The target is an anti-sigma factor antagonist from Planctomycetota.

Target sequence: MSDEPELDSSDDSGFHSPQYALTEDGLLKVYSVGPTTVLGFDGQDVPSEFNAAHYRAAISDLLVANDSSIVAFDLSGVKLVPSGMLGLLVSLKQLDKLTPTVQIFNPSDDVKEVLQITKLNTLIEVHELEA

Starting minibinder sequence: NSNIAYAAGLSDEEIKELLERLKKEFKKRFGDKLPLDEEMVEIFFYLMKKGKLILDIKEGVDFLEAYANQ

Folding the sequences together gives this model.
Amino acid sequence: MSDEPELDSSDDSGFHSPQYALTEDGLLKVYSVGPTTVLGFDGQDVPSEFNAAHYRAAISDLLVANDSSIVAFDLSGVKLVPSGMLGLLVSLKQLDKLTPTVQIFNPSDDVKEVLQITKLNTLIEVHELEA
Amino acid sequence: NSNIAYAAGLSDEEIKELLERLKKEFKKRFGDKLPLDEEMVEIFFYLMKKGKLILDIKEGVDFLEAYANQ
Repeated sequence: MSDEPELDSSDDSGFHSPQYALTEDGLLKVYSVGPTTVLGFDGQDVPSEFNAAHYRAAISDLLVANDSSIVAFDLSGVKLVPSGMLGLLVSLKQLDKLTPTVQIFNPSDDVKEVLQITKLNTLIEVHELEA
Repeated sequence: NSNIAYAAGLSDEEIKELLERLKKEFKKRFGDKLPLDEEMVEIFFYLMKKGKLILDIKEGVDFLEAYANQ
């Protein structure tokens, strides 16, 4: 028996099924890989003390392995922005052998404001999904 | 105080103290090799006061370096 299938099947079907954790802390998940690689936190908030350098290395290796030109983040569930996340997003713009396009999906209003005031929204693509 | 981990829990003085530590660590690491972006530090103050940014000093220094190199 399905509950509210129209809402679940319309806009979120592309990003809501993580396949495996990329990082040993189990927080950053891979949703899909390919020319666009999609990552996310499975609707959970991120800790303020995550290891941004480890995340950068793991993401870089993943993108190289899959010939990705775009890395997209599903930020559903992310409420507050750790300073390490800002650094991660900026550093992904210029990896040693890659210059991927960085995309953000489903940012909260607070996350959007952080990206706007820091001007990071001019360096990464922020995509809004309407309810 | 119990509010350090969440938005709107830090006093202006606590935020200023954290940002002074951030600036000191940045200057210790980079000296004259990389200028400190005072405007970004003021943005950090605003965002921390609003409870929208959680600062880790080491990661804040890394961000300031990365942003300066853009």

All structures and outcomes here come from computation, and none has been checked by experiment.

What does A7P/E17Q/K52L do to the starting binder? Predicted affinity increases, and this becomes the parent sequence for further edits. Binder positions 7 and 17 make no lasting target contact before or after. In a binder loop, Leu52 gives up the lysine's salt bridges to the target's Asp110 and Glu113, but stays against both and also reaches Val114. The binder's Lys50 now pairs with Glu113. Adding nonpolar contact while keeping a charge pair may explain the gain.

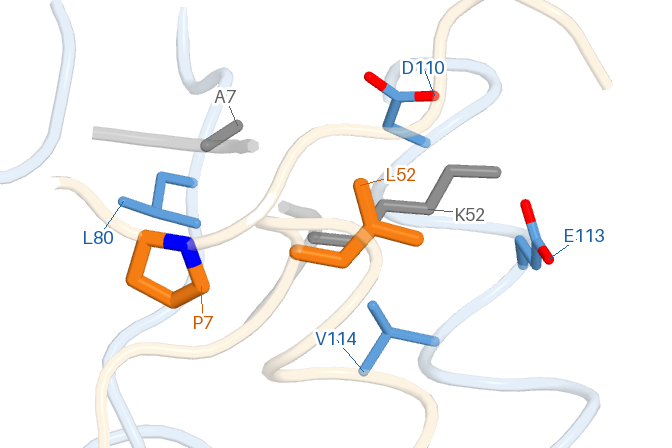
K52L and A7P with target Leu80, Asp110, Glu113 and Val114, showing old side chains in gray, new ones in orange and target residues in blue. Dashes in these pictures mark polar contacts in a single prediction; the text goes by what most predictions agree on, which may be fewer bonds.

How does L47N/L53I compare with that parent? It ranks far lower, with no reliable placement on the target. In the parent, Leu47 of the binder's second helix rests against target Val114 and Ile117, and loop residue Leu53 meets target Ser83. Polar asparagine probably suits that hydrophobic pair poorly, though the branching of Ile53 could also matter.

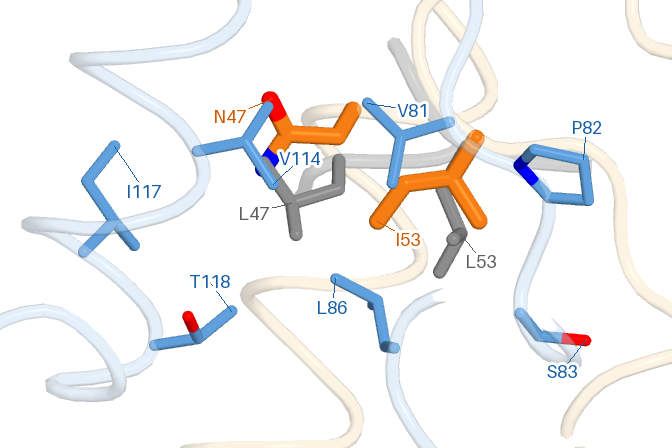
L53I and L47N with target Val81, Ser83, Leu86, Val114 and Ile117.

What happens with L47I/K50H/A66D? Predicted affinity decreases sharply, and the binding position becomes uncertain. Isoleucine keeps binder position 47 hydrophobic but reshapes it, and the mostly neutral His50 is a poor substitute for lysine opposite target Glu113. In the third helix, Asp66 puts a charge where alanine touched target Val90. Any of these could be responsible.

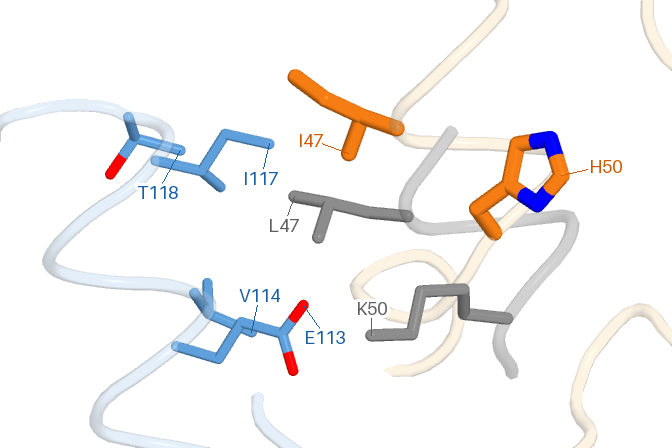
L47I and K50H, overlaid on the parent's pose, with target Glu113, Val114, Ile117 and Thr118.

Where does M40W/I43Y/L53Y land? Far below the parent, without a dependable model of the complex. The binder's Met40 and Ile43, both in the second helix, had lain against target Thr118 and Ile117 respectively, and Leu53 against target Ser83. Three bulky aromatic rings may be more than these sites can hold.

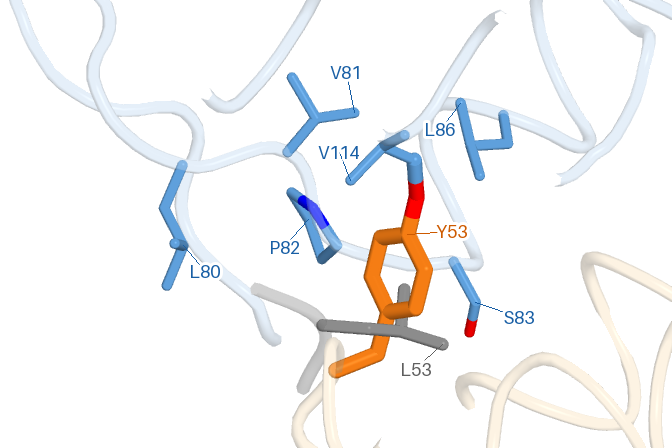
L53Y with target Leu80, Val81, Pro82, Ser83, Leu86 and Val114.

What follows from I43P/L47K/N69K? The design ranks much lower and cannot be placed with confidence. Proline tends to disrupt a helix, and Lys47 brings charge to where the binder covered target Val114 and Ile117, so both are plausible causes. The binder's Asn69 had no persistent target contact to lose.

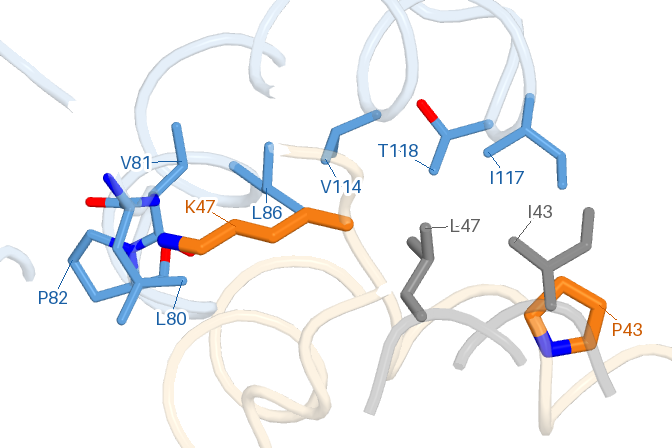
I43P and L47K, overlaid on the parent's pose, with target Leu86, Val114, Ile117 and Thr118.

How does K50Y/E59Y fare? There is a large decrease in predicted affinity, and no trustworthy pose. Tyrosine cannot reproduce the salt bridge from binder Lys50 to target Glu113. Glu59, in the binder's third helix, had hydrogen bonded to target Ser83 and the backbone of Gly84, an arrangement a ring may fit badly.

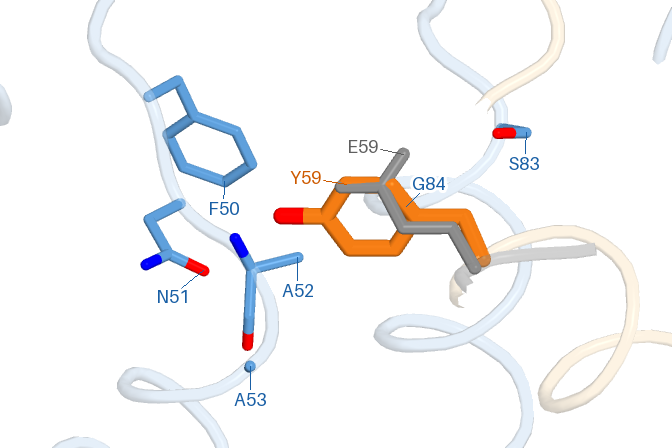
E59Y, overlaid on the parent's pose, with target Phe50, Ala52, Ser83 and Gly84.

What is the effect of Q17E/L34I? The ranking is essentially unchanged, and the parent is kept. Position 17 in the binder's first helix and position 34 in a loop have no sustained target contact in either form, which fits their tolerance of these modest edits.

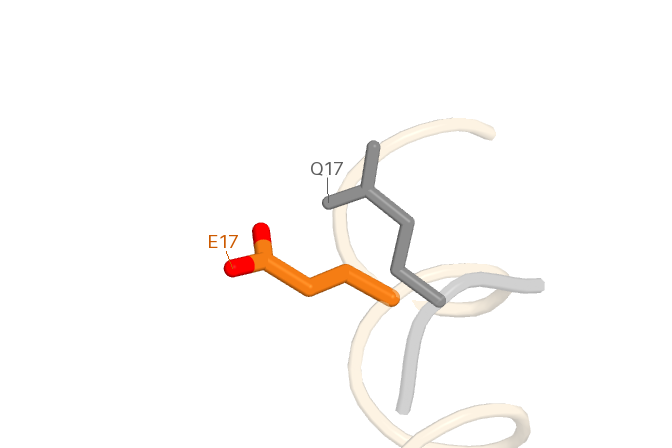
Q17E, with no target residue near enough to be drawn.

What comes of L52H/L53A/F63S? It ranks far lower, and its place on the target is unresolved. Phe63, in the binder's third helix, had covered target Leu86, Gly87, Val90 and Leu120, a patch that serine is too small and polar to fill. The binder loop also loses both leucines, including the one against target Val114. The combined loss of hydrophobic surface is the likely cause.

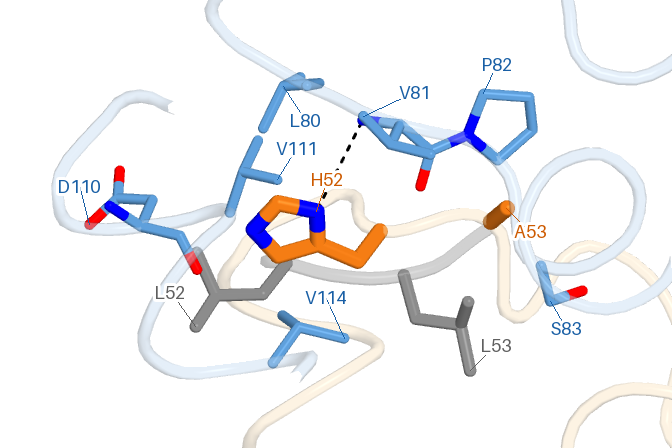
L52H and L53A with target Leu80, Val81, Ser83, Asp110 and Val114.

How does the binder respond to I43F/K50R/A66Q? Predicted affinity decreases steeply, leaving no credible docked structure. Arginine preserves the positive charge that faced target Glu113. The binder's Phe43 and Gln66 are larger than the residues that met target Ile117 and Val90, so crowding is possible, but this round cannot separate the edits.

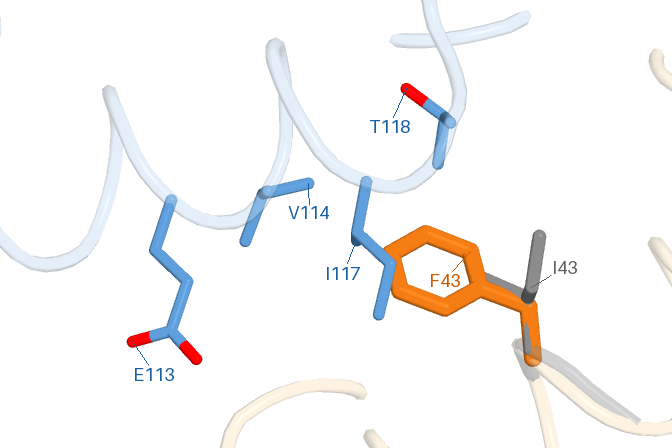
I43F, overlaid on the parent's pose, with target Glu113, Val114, Ile117 and Thr118.

What does I4T/L34I/K58N bring? It ranks higher and becomes the parent sequence. Near the binder's N-terminus, Thr4 touches target Ser48 and Glu49, where isoleucine had no regular contact, and binder Tyr6 gains a hydrogen bond to Ser48. A small polar residue may suit this polar target loop. Binder positions 34 and 58 stay clear of the target. The gain comes despite lost hydrogen bonds from binder Ile54 to target Ser83 and from binder Glu59 to target Gly84.

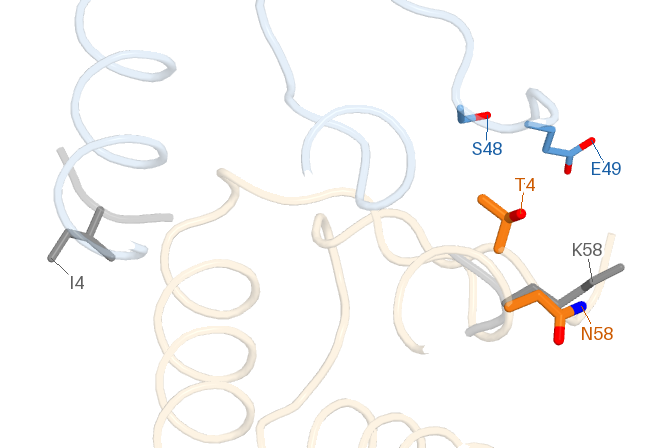
I4T and K58N, with the old binder overlaid on the new pose, beside target Ser48 and Glu49.

What happens when T4I/L52K restores two starting residues? The design ranks far below its parent. Binder Ile4 touches target Glu49 but not Ser48. Lys52 regains salt bridges to target Asp110 and Glu113 but loses Val114, and the binder's Lys50 no longer pairs with Glu113. Backbone hydrogen bonds from binder positions 52 and 54 to target Val81 also disappear. This suggests that leucine seats the loop better than lysine, although position 4 may contribute.

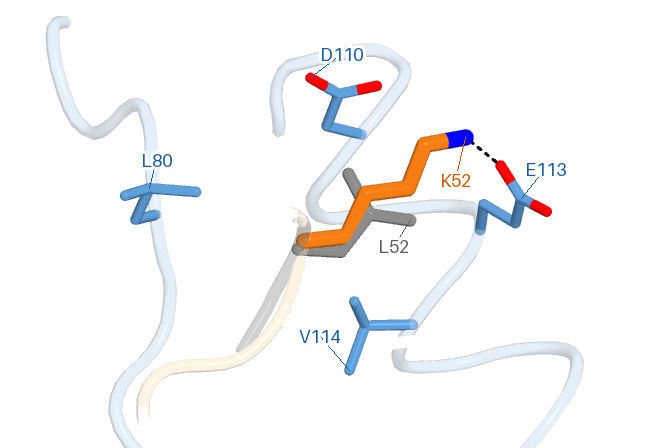
L52K with target Leu80, Asp110, Glu113 and Val114.

Where does S2P/N69K stand? Predicted affinity increases, and both edits pass into the parent sequence. Binder position 2 has no stable target contact as serine or proline, and position 69, in the third helix, only grazes target Gln94 either way. These contacts do not explain the gain.

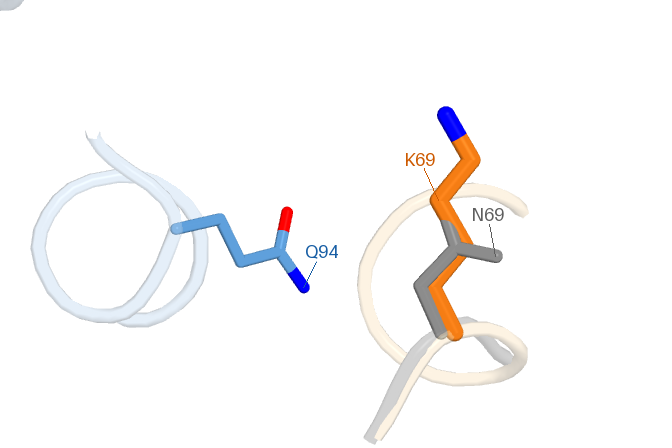
N69K beside target Gln94.

How does N1D/K50R/E59W turn out? It ranks much lower. The binder's Asn1 had hydrogen bonded to target Glu49, while Asp1 loses contact, perhaps through charge repulsion. Binder Arg50 keeps the salt bridge to target Glu113. Trp59 touches target Ala52 and Gly84 rather than Ser83 and Gly84, and binder Tyr67 loses its contact with target Leu120 and its hydrogen bond to the Thr118 backbone. The large ring may displace the third helix.

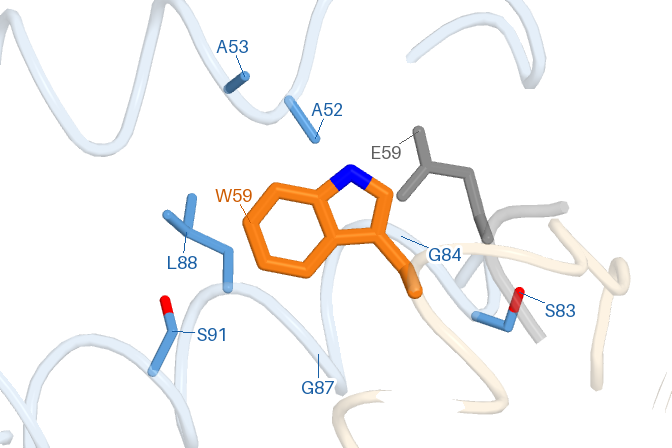
E59W with target Ala52, Ser83, Gly84, Gly87 and Leu88.

What does T4I/M40R/I43V do? Predicted affinity decreases. Binder Ile4 touches target Glu49, where threonine had by now only brushed Ser48. Arg40 skims target Ile117, Thr118 and Lys119 in place of methionine's firmer contact with Thr118, while Val43 meets both Ile117 and Thr118. Binder Tyr67 shifts from target Leu120 to Leu123, and hydrogen bonds from Tyr67 to target Thr118 and from binder Ala66 to target Gln94 vanish. A charged residue at 40 may unsettle this side of the interface.

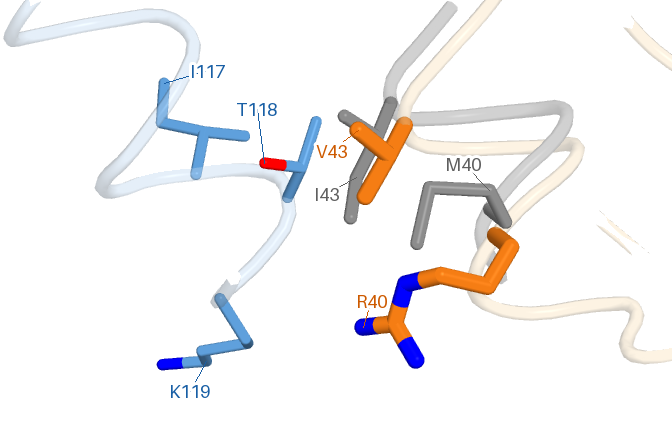
I43V and M40R with target Ile117, Thr118 and Lys119.

What is the result of F63H/A66S? The binder ranks far lower. Its His63 retains only target Leu86 from the patch that phenylalanine covered, and Ser66 loses both target Val90 and the backbone hydrogen bond to Gln94. Binder Tyr67 also lets go of target Thr118 and Leu120. More polar side chains appear to loosen the third helix from this largely hydrophobic surface.

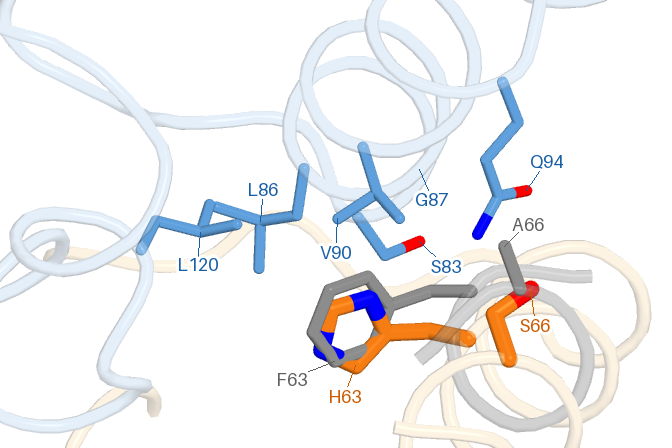
F63H and A66S with target Leu86, Gly87, Val90, Gln94 and Leu120.

How does Y6W/L53N/E59D compare? Predicted affinity decreases greatly, and no pose is reliable. Tryptophan lacks the hydroxyl of binder Tyr6, which had hydrogen bonded to target Ser48. Asn53 replaces a leucine lying lightly against target Val81, Pro82, Ser83 and Leu86, and Asp59 shortens the side chain that met Ser83 and Gly84. Their separate effects are unknown.

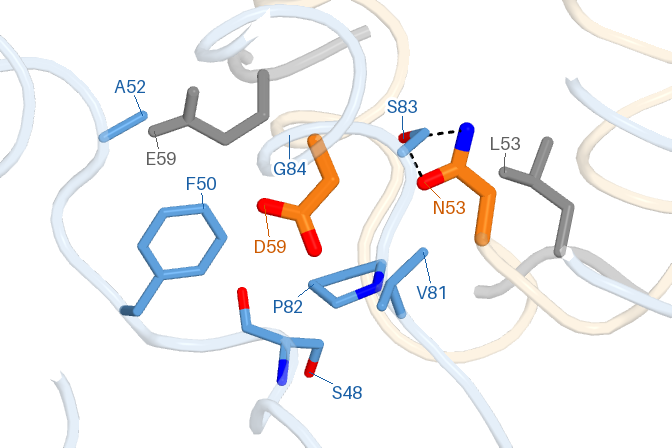
E59D and L53N with target Ser48, Val81, Pro82, Ser83 and Gly84.

The best design carries S2P/I4T/A7P/E17Q/L34I/K52L/K58N/N69K. It ranks far higher than the start, with a confidently predicted interface.

Final sequence: NPNTAYPAGLSDEEIKQLLERLKKEFKKRFGDKIPLDEEMVEIFFYLMKKGLLILDINEGVDFLEAYAKQ

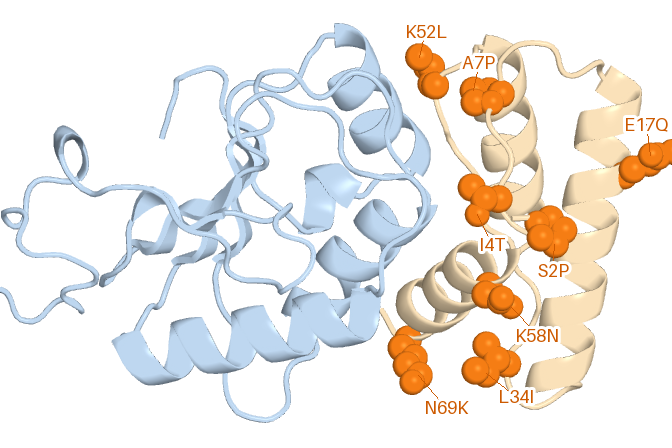
The final complex, with the target in pale blue, the binder in pale orange and side chains that differ from the start as orange spheres.

The predictions favor hydrophobic cover over two helical patches of this target. The binder's Met40, Ile43, Leu47 and Leu52 supply aliphatic side chains for target Val114, Ile117 and Thr118. For the patch around target Leu86, Gly87, Val90 and Leu120, the binder offers a nonpolar ring at Phe63, a small side chain at Ala66 and another ring at Tyr67, which also hydrogen bonds to the Thr118 backbone.

Polar contacts complete the modelled interface. Target Glu113 takes a positive charge from binder Lys50 and a hydrogen bond from Tyr46. The binder's loop backbone at Ile54 and Asp56 bonds to target Val81 and Ser83, with binder Glu59 alongside Ser83 and Gly84. At the edges, binder Asn1, Tyr6 and Gln70 hydrogen bond to target Glu49, Ser48 and Gln94 respectively.

The predictions disfavor polar or charged replacements at binder positions 40, 47, 52, 63 and 66, aromatic bulk at 40, 43 and 59, and replacing Leu53. Because every round combined edits, these preferences are inferences from groups of changes.